# Mutational analysis of an antibody Fv designed against a MarR family regulator

The target is a MarR family transcriptional regulator from Fulvimarina.

Target sequence: MTDKNATDIDWERLNESVVTRLHLDDALCFALYNATNAIIRAYRPLLHKINLTYPQYLVMMALWDEGAMRIVDVARRLDLAPNAITPLVDRLEKIELVSRVPSETDRRTSMIHLTDRGAELEKEASIIQQAISCNIALDSDRHGPLLHDLKRIVAGMEQGDLLRGREKKD

Starting Fv, with heavy (HC) and light (LC) chains each numbered sequentially: VH: EVTLKESGPALVKPTQTLTLTCTFSGFPVNDFKFRAGWIRQPPGKALEWLANINYLDIKKYNPSLKNRLTISKDTSKNQVVLTMTNMDPVDTATYYCARLRYRWFGVWGQGTMVTVSS VL: DIQMTQSPSSLSASVGDRVTITCLASEDIGYRLAWYQQKPGKAPKLLIYAAETLESGVPSRFSGSGSGTDYTLTISSLQPEDFATYYCQQRSSDTATFGGGTKVEIK

This is the structural model for those sequences.
């Protein structure tokens, strides 16, 4: 009847246990997608007043926390490829919020520093962040647990073997 | 100008709970830049980090002491509070509070000596 | 649980000498390292953060370098006021760990 490998998962039988279509209102992945997009849309007009996009704002948040960072460390912090970070840093440097200095100890990377203007911008950005946080409509005692669960989801997806093969693939 | 002053008991008996307060002057503990921590130093020994807290009430603890430590802030008194349970003579140290600048301890209090002895 | 191994534990040097203090981390800490100075009877003072960035008001004779696991504090020309104990400190998002300290004695 069916031509199955002895060790393979029976996908036909597993799919039979899910006989109804997925509903968007019940899908955790869509809920996360929707929440993320809603928050970014709320940030956009506010960040525009301080001449930032949301990805540029994330780079600035990392620098406001750390003071100075290598480009590769910004990429790791934001879980992005280094080539996604470089255009963001280029723009931030052009608008004089950051500056690049070659590292004396690692010639293959640059140290990104806040300028005085970039450091002072944190005050305006914090007002924006507070305004967005007030609109999230989440009880204060739920903030910590939700943050913890979101971090666990990310960590699980990055370390899970279920989504990748035995070896690395391009 | 931002200054920090630790207070609390100078002498504590074994098994008792230590409570220390750090009073901030010139900087509100509910400010968006507020990050603070506690560090101790036994006589003649190295610095040991205990706990941090930020303006969102996100707390981090030294893993080896996590079950004994509680950090909190009191915005009405502009204070950070550290509680450490089940004190032992090995906990005898100078206890510092500090304000973080970025991820680093940029402004320190004078420290307060805590002696644990019967 | 990042371990920080600081060396030497103590040293003696003359005014004008170049002094080098090293700190070895048990894993890559990504420039997340600071140096502190502590004079006897006083609280520590931040000198350098992000491995190589001088804190405001710190004399230029202090410098930091390193990457990955190996970090160095250098005092290019030791002054009498540099008699102190120096500590490195890593800061991950979850923990902070100090090195054992290096006592610098001036002769």
């Amino acid at each position: 009847m069916t031509d199955k490998n002895a060790t393979d998962i029976d996908w036909e039988r597993l799919n039979e246990s899910v006989v109804t279509r997925l509903h968007l209102d019940d899908a955790l992945c869509f809920a996360l997608y929707n929440a993320t997009n809603a928050i970014i849309r709320a940030y956009r007009p506010l960040l525009h007043k301080i001449n930032l996009t949301y990805p540029q704002y994330l780079v600035m948040m990392a620098l406001w926390d750390e003071g100075a960072m290598r480009i590769v460390d910004v990429a790791r912090r934001l879980d992005l490829a280094p080539n996604a970070i470089t255009p963001l840093v280029d723009r931030l440097e052009k608008i004089e919020l950051v500056s690049r200095v070659p590292s004396e100890t690692d010639r293959r990377t640059s140290m990104i520093h806040l300028t005085d203007r970039g450091a002072e911008l944190e005050k305006e950005a914090s007002i924006i962040q507070q305004a967005i946080s007030c609109n999230i409509a989440l009880d204060s005692d739920r903030h910590g647990p939700l943050l913890h669960d979101l971090k666990r989801i990310v960590a699980g997806m990055e370390q899970g073997d279920l989504l990748r093969g035995r070896e690395k693939k391009d | 100008e931002v200054t920090l002053k630790e207070s609390g008991p100078a002498l504590v008996k074994p098994t008792q709970t230590l409570t220390l307060t750090c009073t901030f002057s010139g900087f509100p503990v509910n400010d968006f830049k507020f990050r603070a921590g506690w560090i101790r130093q036994p006589p003649g020994k190295a610095l040991e980090w205990l706990a941090n807290i930020n303006y969102l009430d996100i707390k981090k603890y030294n893993p080896s002491l996590k079950n004994r430590l509680t950090i909190s802030k009191d915005t009405s008194k502009n204070q950070v509070v550290l509680t450490m349970t089940n004190m032992d003579p090995v906990d005898t140290a100078t206890y510092y509070c500090a304000r973080l600048r970025y991820r680093w301890f940029g402004v320190w209090g004078q420290g307060t000596m805590v002696t644990v002895s019967s | 649980d990042i371990q920080m191994t600081q060396s030497p534990s103590s040293l003696s040097a003359s005014v004008g000498d170049r002094v080098t203090i090293t700190c070895l981390a048990s894993e890559d800490i990504g420039y997340r390292l600071a140096w502190y100075q502590q004079k006897p009877g006083k609280a520590p003072k931040l000198l350098i953060y992000a491995a190589e960035t001088l804190e405001s008001g710190v004399p230029s004779r202090f410098s930091g370098s390193g990457s990955g696991t190996d970090y160095t504090l250098t005092i290019s020309s030791l002054q009498p006021e540099d008699f102190a104990t120096y500590y490195c400190q890593q800061r991950s998002s979850d923990t902070a760990t100090f090195g054992g300290g290096t006592k610098v004695e001036i002769k």

All structures and outcomes described here are computed, and none is measured.

## 1. LC A50G + LC T53E

The predicted effect of LC A50G + LC T53E is reduced target engagement relative to the starting design, which remains the baseline. In CDR-L2, LC A50 rests against target A68 and LC T53 against target H113. The variant cannot be placed reliably on the target. Removing a methyl group and adding a charge may each disturb this small packing surface.

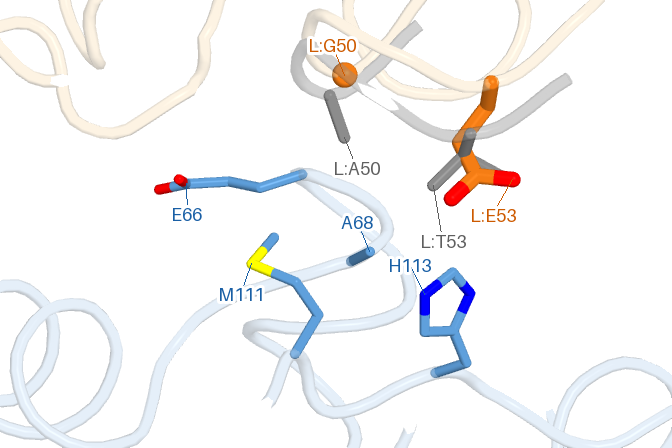
LC T53E + LC A50G near target A68 and H113, with old side chains gray, new ones orange and target residues blue. Here and below, any dashes link polar atoms that lie close in one sampled model; the description keeps to bonds found in a majority of the models.

## 2. HC F32H + HC K33N + HC Y102N + LC Y49L

With HC F32H + HC K33N + HC Y102N + LC Y49L present, the binder's hold is expected to loosen, and the baseline stands. In CDR-H1, HC F32 packs against target E122, K123 and S126, while HC K33 grazes target E122. HC Y102 in CDR-H3 covers target W64 through G67, and framework residue LC Y49 also meets target G67. No dependable binding mode emerges, plausibly because three large aromatic side chains shrink at once.

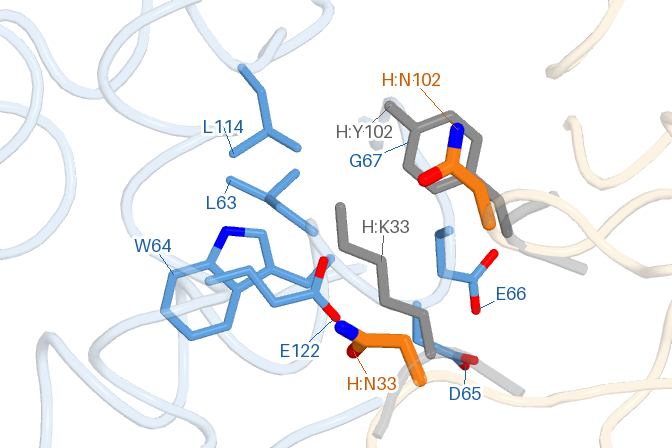
HC Y102N + HC K33N, overlaid on the baseline pose, with target W64 through G67 and E122.

## 3. HC Y102F + LC E52S

Carrying HC Y102F + LC E52S, the Fv is predicted to bind less readily, so neither mutation is kept. Phenylalanine preserves the HC Y102 ring but lacks its hydroxyl, and serine shortens LC E52, a CDR-L2 residue lying against target M111. The variant's contacts are uncertain. A ring alone may not suffice at HC 102, although the LC mutation could equally be responsible.

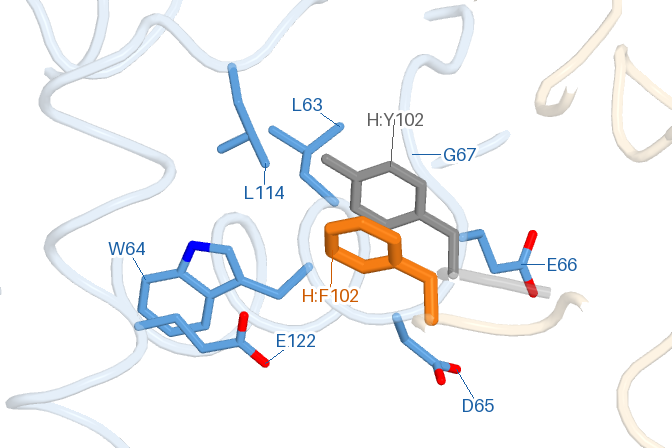
HC Y102F with target L63 through G67, L114 and E122.

## 4. HC G106A + LC I29V + LC R32K + LC T53V

When introduced together, HC G106A + LC I29V + LC R32K + LC T53V improve predicted binding, and the variant becomes the baseline. In CDR-L1, LC K32 keeps the arginine's packing against target E66, loses its salt bridge and stays near the like-charged target R77. LC V53 meets target H113 as threonine did. HC 106 (CDR-H3) and LC 29 (CDR-L1) make no persistent contact before or after.

Elsewhere, LC D28 gains a salt bridge to target R76, and LC S65 gains packing against target T105. These additions suggest a favorable adjustment of the interface, but no single mutation can be credited.

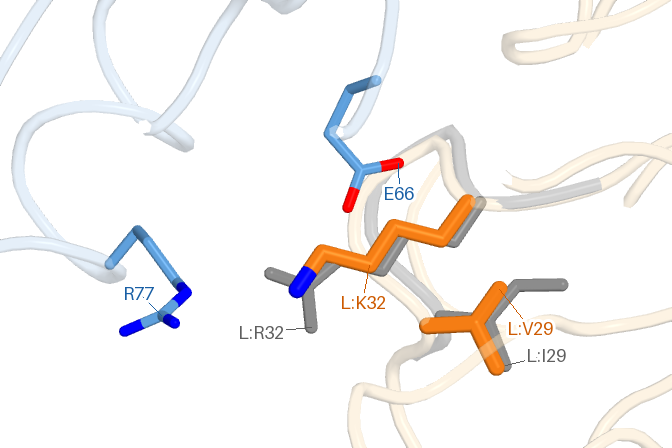
LC R32K + LC I29V with target E66 and R77.

## 5. HC Y102S + LC D28Q

The HC Y102S + LC D28Q variant is a far weaker predicted binder than the baseline and is discarded. Serine is too small to reproduce the packing of HC Y102, which now extends to target L114. Neutral glutamine cannot maintain the salt bridge from LC D28 in CDR-L1 to target R76. Either loss could explain why the modelled complex is poorly defined.

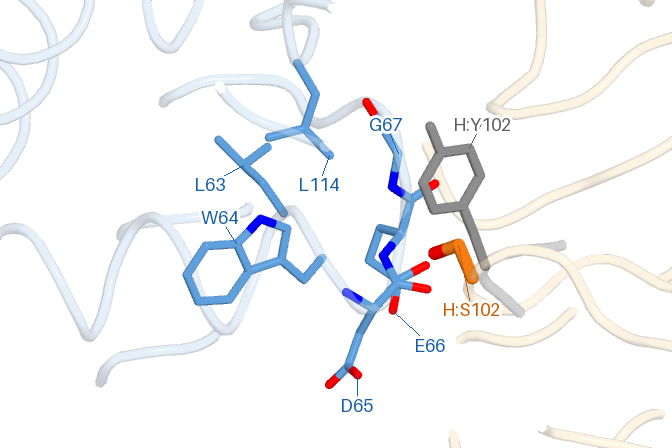
HC Y102S, superimposed on the baseline pose, with target L63 through G67 and L114.

## 6. HC Y55S + HC Y102N + LC Y31F + LC E52D

The computed effect of HC Y55S + HC Y102N + LC Y31F + LC E52D is sharply reduced engagement, leaving the baseline unchanged. HC Y55 in CDR-H2 only brushes target S126. LC Y31 in CDR-L1 packs against target R70 and M111 and hydrogen bonds to target S103 and T105. LC E52 reaches target M111 and the backbone of target E104.

The variant has no reliable placement. Loss of the HC Y102 ring, loss of the LC Y31 hydroxyl and the shorter reach of aspartate are all plausible causes.

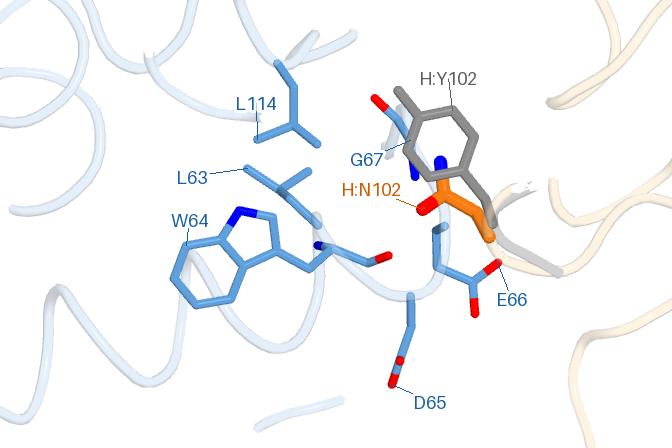
HC Y102N, overlaid on the baseline pose, with target L63 through G67 and L114.

## 7. HC N54D + LC K32Y

With HC N54D + LC K32Y present, the binder's hold is expected to loosen greatly, and both mutations are dropped. HC N54 in CDR-H2 has no stable target contact, whereas LC K32 lies against target E66. Tyrosine removes a possible repulsion from target R77, but also replaces a flexible cation beside an acidic residue with a bulky neutral ring. That trade may be unfavorable, though the new contacts are unresolved.

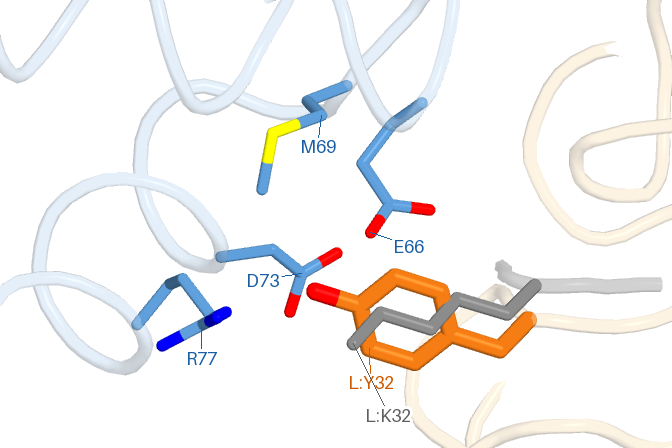
LC K32Y with target E66, M69, D73 and R77.

## 8. HC R101G + HC Y102R

Carrying HC R101G + HC Y102R, the Fv is predicted to bind less readily, and the baseline is retained. HC R101 has no lasting target contact, but glycine could make CDR-H3 more flexible. Arginine at HC 102 complements the charge of target D65 and E66, yet no well-defined complex results. The position may depend more on tyrosine's flat packing surface than on charge.

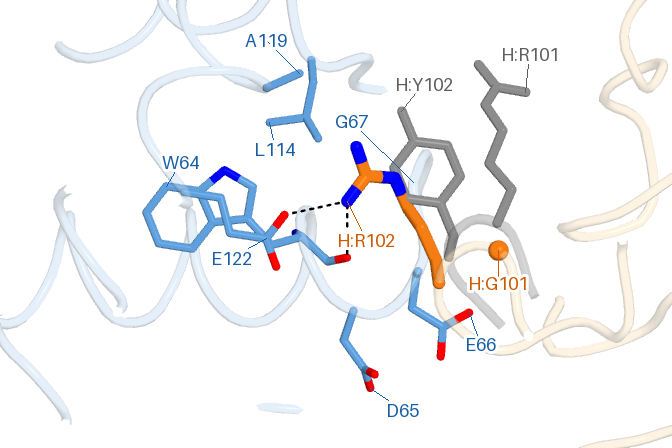
HC Y102R + HC R101G with target W64 through G67, L114 and E122.

## 9. HC R35K + LC Y49K

When introduced into the baseline, HC R35K + LC Y49K severely impair predicted binding and are not kept. HC R35 in CDR-H1 hydrogen bonds to the backbone of target W64 and forms salt bridges with target D65 and E122. LC Y49 now only skims target E66. The variant's orientation is uncertain, but lysine probably cannot bridge several partners as the broad guanidinium group of arginine does.

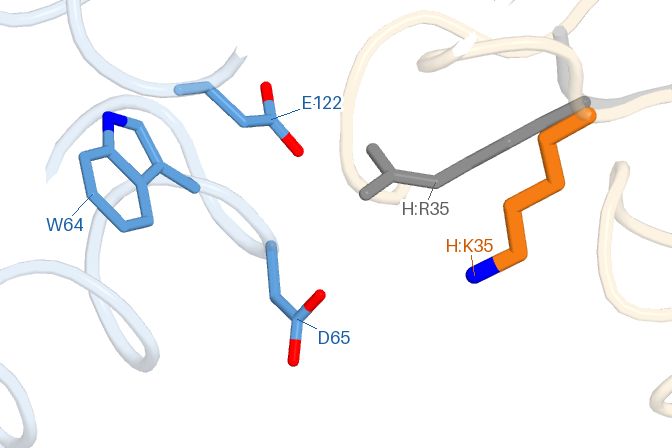
HC R35K, superimposed on the baseline pose, with target W64, D65 and E122.

## 10. HC F32I + HC R35M

The HC F32I + HC R35M variant is a much weaker predicted binder, so the baseline stands. Isoleucine removes the ring lying against target E122 and K123, and methionine offers neither the charge nor the hydrogen bond donors of HC R35. No credible pose is found. Together with variant 9, this suggests that the arginine matters, although neither variant isolates it.

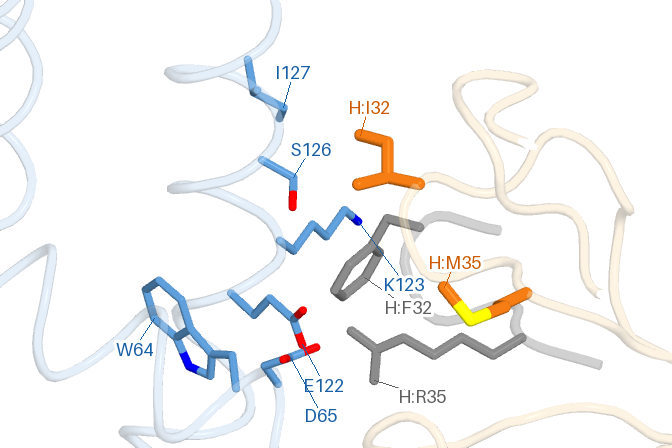
HC F32I + HC R35M with target W64, D65, E122, K123 and S126.

## 11. HC Y55D + LC A96P

The predicted effect of HC Y55D + LC A96P is improved engagement, and both mutations enter the baseline. HC D55 gives up tyrosine's marginal contact with target S126, and LC 96 in CDR-L3 has no consistent contact in either form. The backbone hydrogen bond between HC R103 and target D65 disappears, as do the LC D28 salt bridge to target R76 and LC A50 packing against target A68. The contacts do not explain the gain.

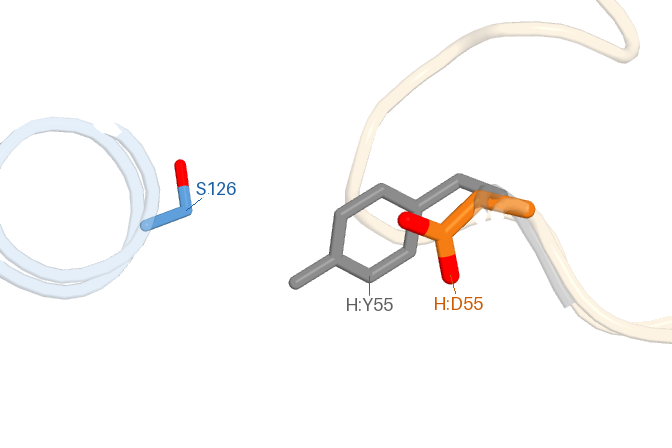
HC Y55D with target S126.

## 12. HC L56K + HC L100I

With HC L56K + HC L100I present, the binder's hold is expected to tighten, and the pair is carried forward. In CDR-H2, HC K56 just reaches target Q129, whereas leucine had no regular partner. HC 100 in CDR-H3 still makes no stable contact.

LC Y31 exchanges its contacts with target R70 and T105 for packing against target E66 and M69 and a hydrogen bond to E66. LC V53 leaves target H113. The benefit may be indirect, since neither mutated residue makes substantial contact.

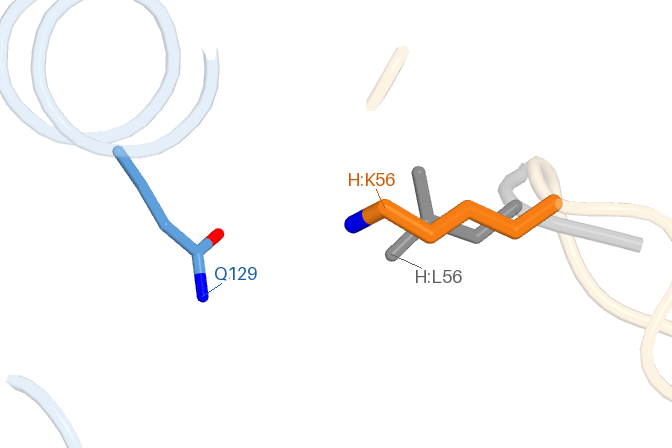
HC L56K with target Q129.

## 13. HC K33G + HC Y102N

Carrying HC K33G + HC Y102N, the Fv is predicted to bind far less readily, and the variant is set aside. Glycine deletes the HC K33 side chain that rests on target E122. Asparagine probably cannot cover target W64, E66 and G67 as HC Y102 does. The lack of a settled pose is consistent with either loss.

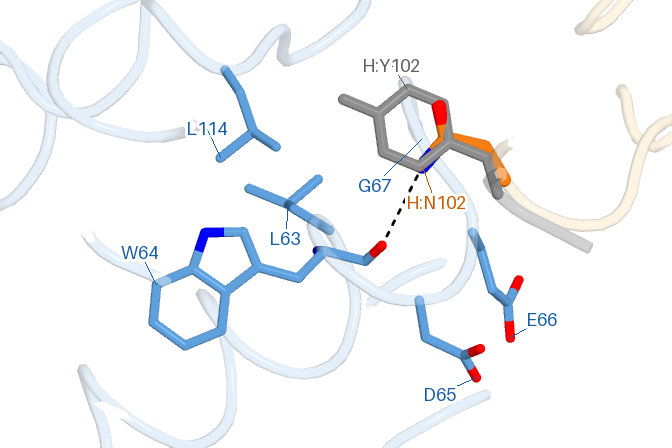
HC Y102N with target L63 through G67 and L114.

## 14. LC E55Q + LC R91Y

When introduced together, LC E55Q + LC R91Y improve predicted binding and join the baseline. LC 55 in CDR-L2 has no persistent contact before or after. In CDR-L3, LC R91 packs against target E66 and forms a salt bridge with it, whereas LC Y91 only grazes it. LC Y31 also releases target E66 and M69.

Meanwhile, HC K33 gains a salt bridge to target E122 and a hydrogen bond to the backbone of target W64, and HC W104 settles against target G67. These HC gains may outweigh the LC losses.

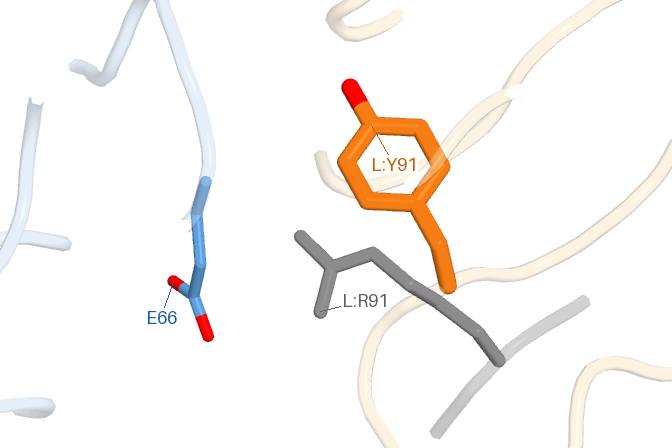
LC R91Y with target E66.

## Final design and target preferences

Variant 14 is the best design overall, combining the mutations of variants 4, 11, 12 and 14. Its predicted binding is far better than that of the starting Fv, and its interface is modelled with moderate confidence.

Final sequence: VH: EVTLKESGPALVKPTQTLTLTCTFSGFPVNDFKFRAGWIRQPPGKALEWLANINDKDIKKYNPSLKNRLTISKDTSKNQVVLTMTNMDPVDTATYYCARIRYRWFAVWGQGTMVTVSS VL: DIQMTQSPSSLSASVGDRVTITCLASEDVGYKLAWYQQKPGKAPKLLIYAAEVLQSGVPSRFSGSGSGTDYTLTISSLQPEDFATYYCQQYSSDTPTFGGGTKVEIK

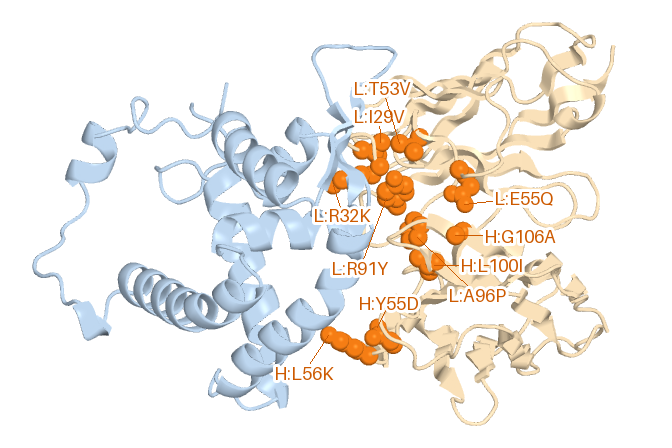
The final complex, with the target pale blue, the binder pale orange and side chains that differ from the start as orange spheres.

The predictions favor aromatic packing on the target's W64 to G67 segment, supplied by HC Y102 and supported by HC W104. Positive side chains complement the nearby acids: HC R103 pairs with target D65, LC K32 with target E66 and HC K33 with target E122. HC F32 lays a ring against the target helix bearing E122, K123 and S126. LC Y31, A50, E52 and V53 surround target M111, and acidic LC D28 pairs with target R76.

The predictions disfavor replacing HC Y102, as every variant with asparagine, serine, arginine or even phenylalanine there fares worse. They also argue against replacing HC F32, HC K33, HC R35 or LC E52, and against tyrosine at LC 32 or glutamate at LC 53. Most retained mutations are conservative or lie at positions with little direct contact. Because every variant combines mutations, each preference for an individual residue remains an inference.